Our target was a nucleotide-binding universal stress protein of the UspA family, from Halobacteriales: MYERILLPTDGSVSTDKAVEQALNLADAYGASLHVLSVVDRTIVPPDVRSDILYDELEDECADAVSDVEAAANEAGVDVETTVLRGTPHRVILDYADKNDIDCIVMGTHGRRGLDRYLLGSVTEKVVRLSEVPVLTVRMNEEE

The starting binder was a 64-residue minibinder: SRRERILDFFLRLVRERAKSEEAYERYAARLREQAERYAGYPAQDFVYALGQVMKEFLEYVASQ

Co-folded model of the target and the binder:
Amino acid sequence: MYERILLPTDGSVSTDKAVEQALNLADAYGASLHVLSVVDRTIVPPDVRSDILYDELEDECADAVSDVEAAANEAGVDVETTVLRGTPHRVILDYADKNDIDCIVMGTHGRRGLDRYLLGSVTEKVVRLSEVPVLTVRMNEEE
Amino acid sequence: SRRERILDFFLRLVRERAKSEEAYERYAARLREQAERYAGYPAQDFVYALGQVMKEFLEYVASQ
């Protein structure tokens, strides 16, 4: 039985399918949904890191979690949204531990041009290191 | 747009640190090329791509 479900999201197409599955799971179990987006602070060299840059990224993450929050509200699912900065897999795992998350729902996919960035690597590390079930959601082609 | 604001941030950095107009133009062109290529991607992926150009630029400047 699941009571608290974690959905990491970056607003990509594969995340849209993960959103759908997370909402279905939360509704089926009467669980609350925790929506987390992580600004990866390591995506640029240290010499170019700037609050201006990360504020722009954080704003996009805020939009992504807000979109999921709206969908959860329409579905009658209790939802909490959070945006954090850090190393994505570490932030996800730490959040899950601190908030007693029962299940993590994550999308997987390859991306054109950046196929290995964030999604494959982050999901792989979370699956390997998680102490709770991880439901991986494969992107349907073209949807 | 956010993509344009992000590109402008990196272009300003290159302008500030380039030691010649030629260096500025070279790396600005590369930033714009990546920005066009990755315009349809989430901002973090967009930033990652431009960040690789910045890594090369900073190594170039350090070698002068």

The site centred on a target helix with hydrophobic Leu53 and Leu57 and acidic Glu56, Asp59, Glu60 and Asp63, which the binder's first and third helices approached. Nearby lay the target's strand at Val38 to Asp40, its loop through Ile43 and Val48, and the stretch from Arg111 to Leu118. Every structure and binding effect here came from a prediction model, not from an experiment.

## Variant 1: positions 42 and 48

The variant with Pro42 to Leu and Tyr48 to Phe looked, in prediction, no better or worse than the baseline, our starting design. Leucine traded the target's Arg111 for Asp10, Gly11, Ser12 and Glu60. Phenylalanine kept target Ile43 but lost Leu114 and Tyr117, so gains and losses may have cancelled.

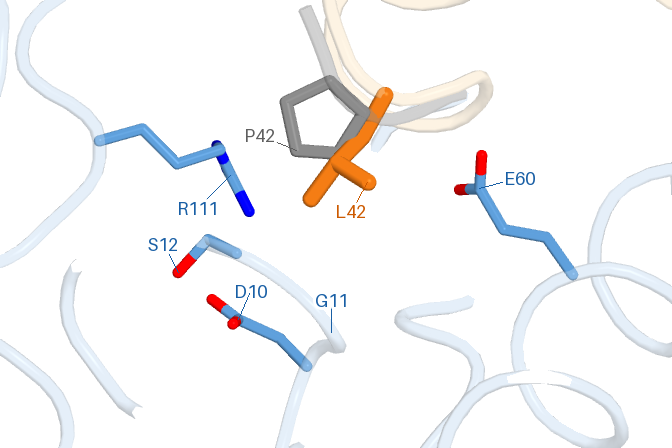
Pro42 to Leu near target Asp10, Ser12, Glu60 and Arg111, with the old side chain gray, the new orange and target residues blue. Here and below, any dashes link polar atoms that lie close in one sampled model; the discussion ignores those that don't recur across predictions.

## Variant 2: positions 17, 44 and 46

The model said that Arg17 to Ser, Gln44 to Glu and Phe46 to Met greatly weakened the interface. Serine lost arginine's hydrogen bond to the target's Asp47 backbone. Glutamate put a negative charge beside target Asp40, a likely repulsion. Neither residue at 46 made steady contact.

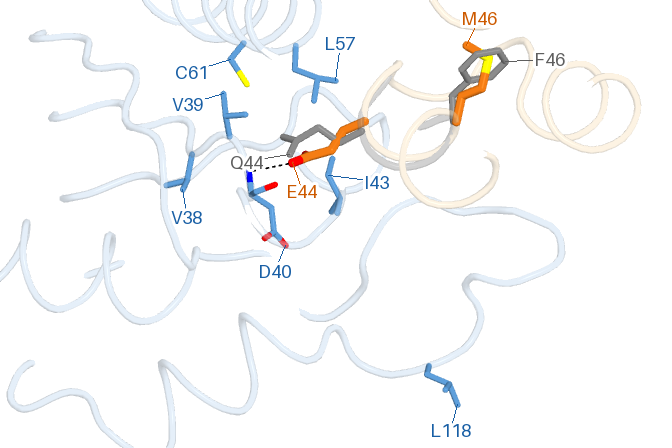
Gln44 to Glu and Phe46 to Met, with target Val38, Asp40 and Leu57.

## Variant 3: positions 2 and 13

The binder bearing Arg2 to Leu and Leu13 to Phe was predicted to stick less well than the baseline. Arginine had formed salt bridges with the target's Glu56, Glu60 and Asp63, which leucine could not. Phenylalanine's added contact with target Asp47 apparently did not compensate.

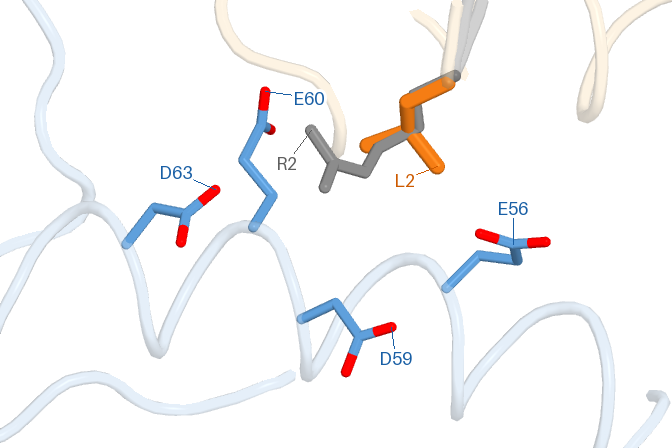
Arg2 to Leu beside target Glu56, Asp59, Glu60 and Asp63.

## Variant 4: positions 9, 38 and 45

When Phe9 to Leu, Tyr38 to Gln and Asp45 to Met were introduced, the modelled complex was about as tight. Leucine stayed against the target's Leu53, and position 38 remained peripheral. Methionine exchanged a salt bridge with target Arg111 for contact with Asp115 and Leu118, suggesting that bridge was replaceable.

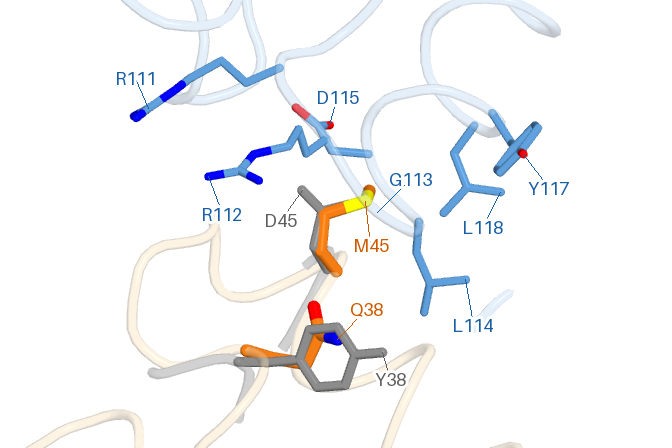
Asp45 to Met and Tyr38 to Gln, with target Arg111, Leu114, Asp115 and Leu118.

## Variant 5: positions 42, 44 and 51

The variant with Pro42 to Val, Gln44 to Asn and Gly51 to Ser looked like a worse binder in prediction. Valine moved to the target's Asp10 and Ser12, and serine hydrogen-bonded to its Ile43 backbone. The shorter asparagine kept glutamine's hydrogen bonds but no longer reached target Val39 or Leu57, a possible cost.

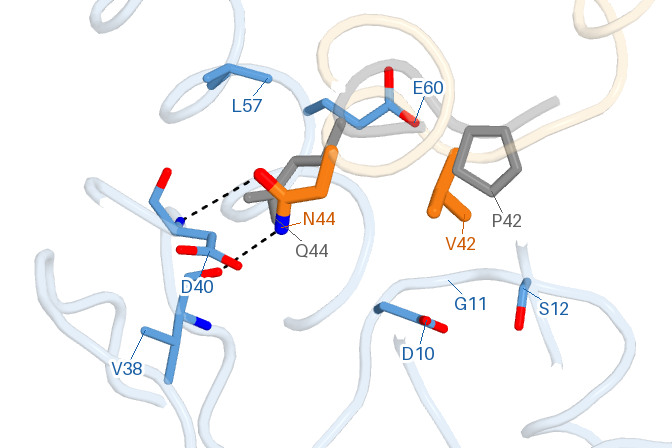
Gln44 to Asn and Pro42 to Val, with target Asp10, Ser12, Asp40 and Leu57.

## Variant 6: positions 13 and 48

According to the model, Leu13 to Met and Tyr48 to Trp left the interface about as strong. Methionine covered the target's Val48, as leucine had. Tryptophan retained target Ile43 while exchanging Leu114 and Tyr117 for Arg112.

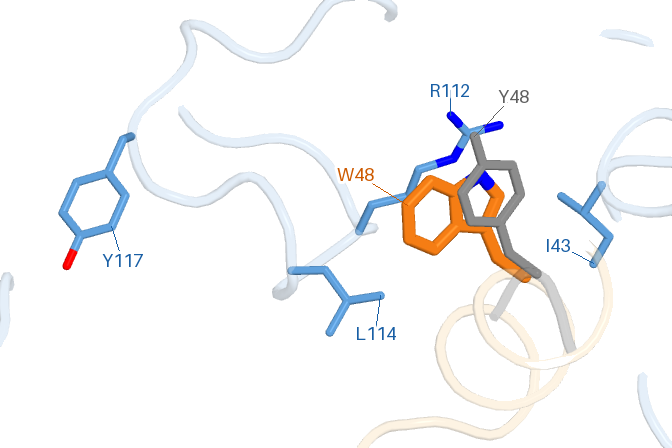
Tyr48 to Trp among target Ile43, Arg112, Leu114 and Tyr117.

## Variant 7: positions 2 and 13

The binder bearing Arg2 to Leu and Leu13 to Ala was expected to hold the target less well. Position 2 again lost its salt bridges. Alanine hardly reached target Val48, and binder Phe10 lost its hydrophobic contacts, so either change could have contributed.

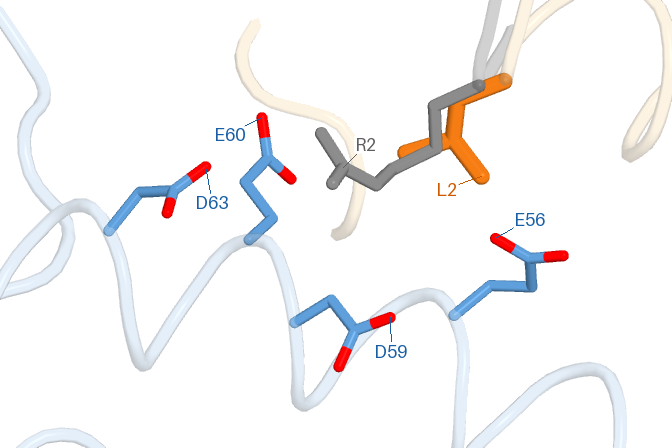
Arg2 to Leu facing target Glu56, Asp59, Glu60 and Asp63.

## Variant 8: positions 44 and 45

When Gln44 to His and Asp45 to Ser were introduced, the predicted complex was tighter. The binder shifted, and histidine left the target's strand to hydrogen-bond with Glu60 and lie against Arg111 and Asp115. Serine gave up the Arg111 salt bridge, but removing a negative charge near target Asp115 may have helped. Both changes entered the baseline.

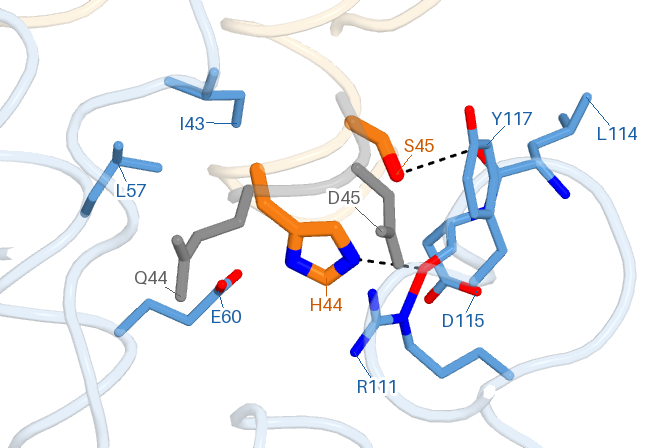
Gln44 to His and Asp45 to Ser, with target Glu60, Arg111 and Asp115.

## Variant 9: positions 5 and 47

The variant with Arg5 to Leu and Val47 to Trp looked far worse than the new baseline, and the model could not place it reliably. Arginine had touched the target's Ile52, and valine had sat against its Ile43 and Leu57. Tryptophan may have been too bulky there, though without a trustworthy structure that remained a guess.

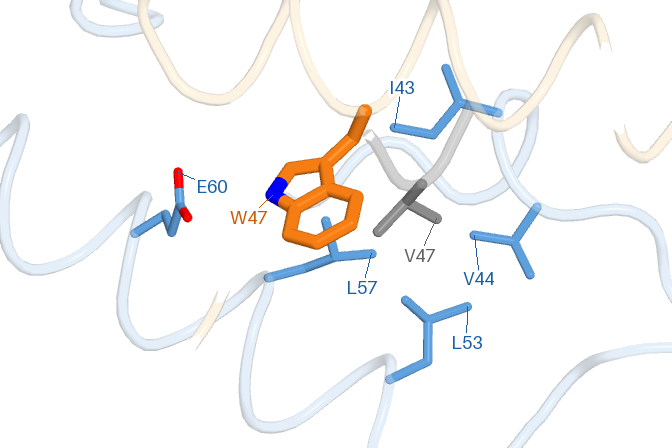
Val47 to Trp near target Ile43, Leu53 and Leu57.

## Variant 10: positions 2 and 48

The model said that Arg2 to Tyr and Tyr48 to Lys left binding essentially unchanged. Tyrosine replaced salt bridges with packing against the target's Leu53 and Glu56 and a hydrogen bond to the Leu53 backbone. Lysine kept target Ile43 and reached Asp115. These contacts perhaps offset the lost bridges.

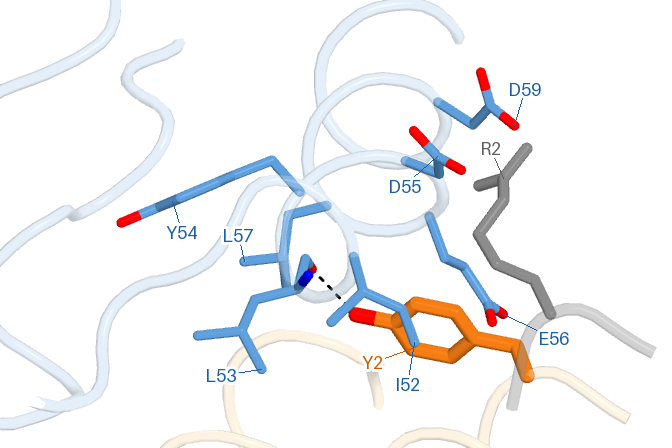
Arg2 to Tyr beside target Leu53, Glu56 and Asp59.

## Variant 11: positions 2 and 10

The binder bearing Arg2 to Asn and Phe10 to Tyr was predicted to stick far less well. Short, neutral asparagine only grazed the target's Glu56 and Asp59, arginine's salt-bridge partners. Tyrosine kept target Val48 and Leu53, though its hydroxyl may have suited that greasy patch poorly.

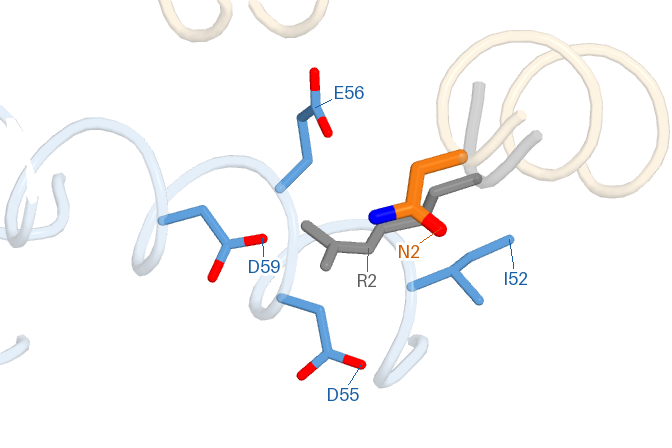
Arg2 to Asn near target Ile52, Asp55, Glu56 and Asp59.

## Variant 12: positions 2 and 38

When Arg2 to Lys and Tyr38 to Phe were introduced, the computed complex was weaker. Lysine kept the salt bridge to the target's Asp59 but lost the one to Glu56 and the hydrogen bond to the Asp55 backbone. Position 38 made no steady contact either way, so charge alone seemed a poor substitute for arginine's broad guanidinium group.

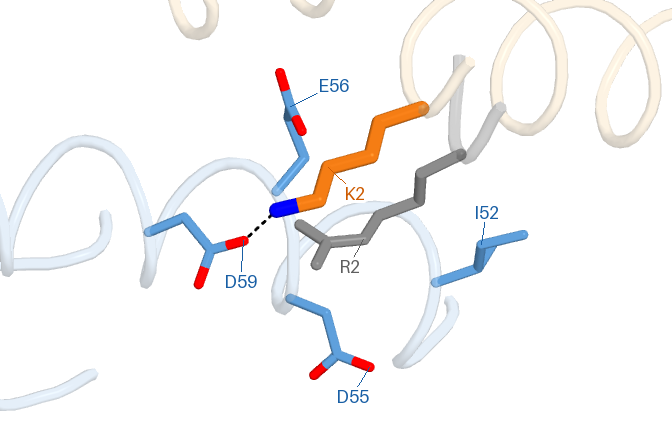
Arg2 to Lys near target Asp55, Glu56 and Asp59.

## Variant 13: positions 2, 43 and 58

The variant with Arg2 to Glu, Ala43 to Ile and Leu58 to Ala looked like a worse binder in prediction. The binder shifted, with glutamate near the target's Asp59, Glu60 and Asp63, where repulsion was likely. Isoleucine reached target Leu57, while position 58 stayed marginal.

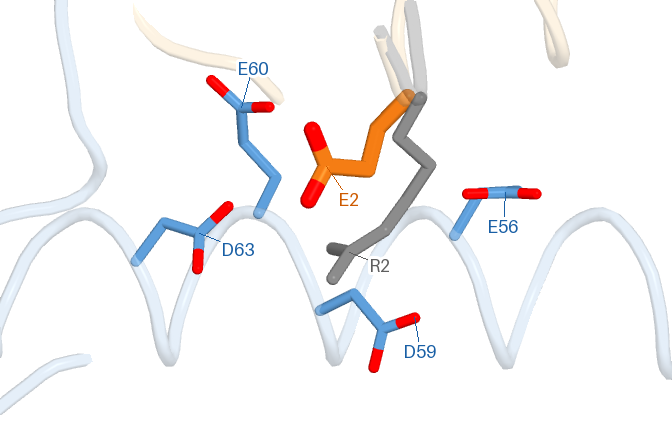
Arg2 to Glu near target Asp59, Glu60 and Asp63, with the old binder laid onto the new pose.

## Variant 14: positions 45 and 55

The model said that Ser45 to Ala and Lys55 to Arg made little difference to the interface. Serine had only brushed the target, so alanine had little to lose. Arginine rested on target Pro45, as lysine had.

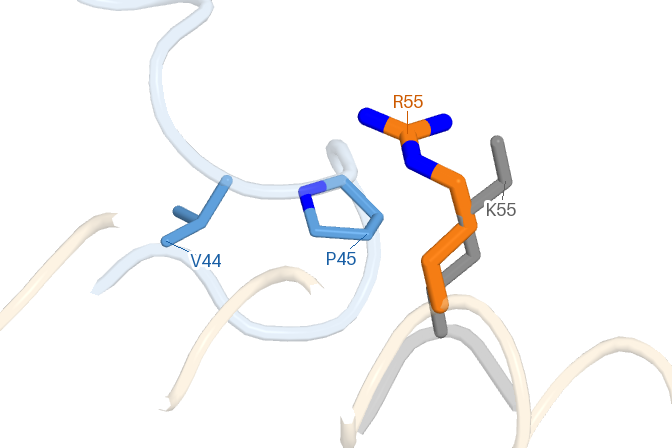
Lys55 to Arg beside target Val44 and Pro45.

## Variant 15: positions 27 and 43

The binder bearing Tyr27 to Phe and Ala43 to Leu was predicted to stick better. Position 27 made no steady contact before or after. As the binder shifted, leucine lost alanine's backbone hydrogen bond to the target's Glu60 but packed against Leu57 and Glu60. That added hydrophobic contact was a plausible cause, and both changes joined the baseline.

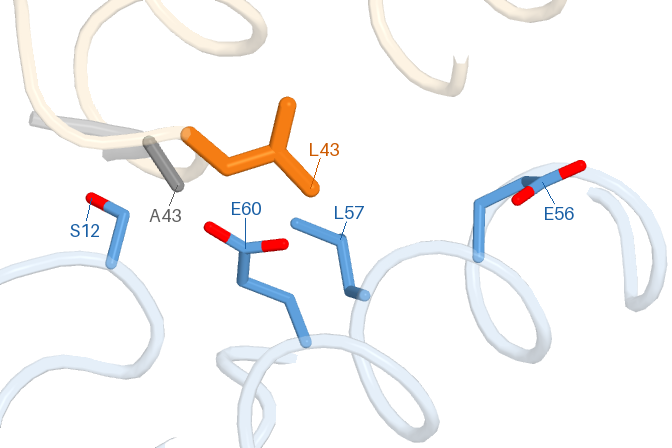
Ala43 to Leu near target Leu57 and Glu60, with the old binder laid onto the new pose.

## Variant 16: positions 9, 10 and 45

When Phe9 to Tyr, Phe10 to Gln and Ser45 to Gln were introduced, the modelled complex was much weaker. Tyr9 still touched the target's Ile52, and Gln45 gained its Leu114. Polar Gln10, however, nearly lost target Val48 and Leu53, probably the main cost. Binder His44 also lost its hold on target Asp40 and Ile43.

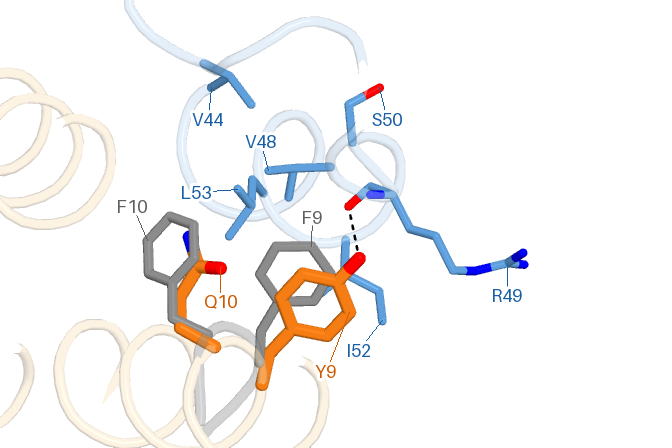
Phe9 to Tyr and Phe10 to Gln, with target Val48, Ile52 and Leu53.

## Variant 17: positions 13, 42 and 51

The variant with Leu13 to Val, Pro42 to Ser and Gly51 to Ser looked like a better binder in prediction. Valine largely withdrew from the target's Val48. Ser42 hydrogen-bonded to target Asp115 through both its side chain and its backbone, which proline could not do, and binder Ser45 joined in. Ser51 bonded to the target's Ile43 backbone, as it had in the weaker variant 5. The Asp115 network was an attractive but unproven explanation, and all three changes were kept.

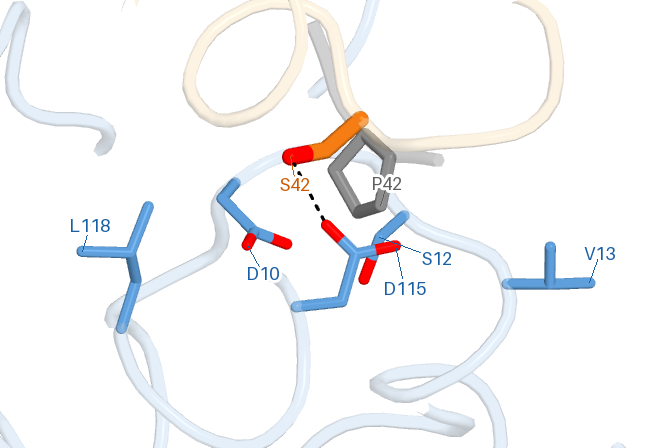
Pro42 to Ser near target Asp10, Ser12 and Asp115.

## What the target wanted

The best design combined variants 8, 15 and 17, and was predicted to bind far better than the start, with a confidently modelled interface: SRRERILDFFLRVVRERAKSEEAYERFAARLREQAERYAGYSLHSFVYALSQVMKEFLEYVASQ

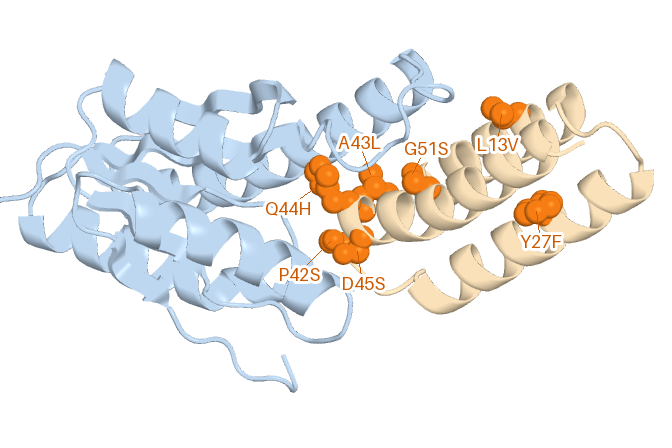
The final complex, with the target pale blue, the binder pale orange and side chains that differ from the start as orange spheres.

The predictions favored arginine at binder position 2, facing the target's acidic helix, with Arg5 bridging to target Glu56. They favored hydrophobic binder residues Ile6, Phe9 and Phe10 over target Leu53, and binder Leu43 and Val47 against target Leu57. Binder His44 hydrogen-bonded to the target's strand, Ser42 and Ser45 to its Asp115, and Ser51 to its Ile43 backbone. Binder position 48 accepted varied large side chains, all touching target Ile43.

Changes always came in groups, so the cautions were inferences too. The predictions argued against acidic residues at binder positions 2 and 44, short side chains at 2, added polarity at 10, and probably great bulk at 47.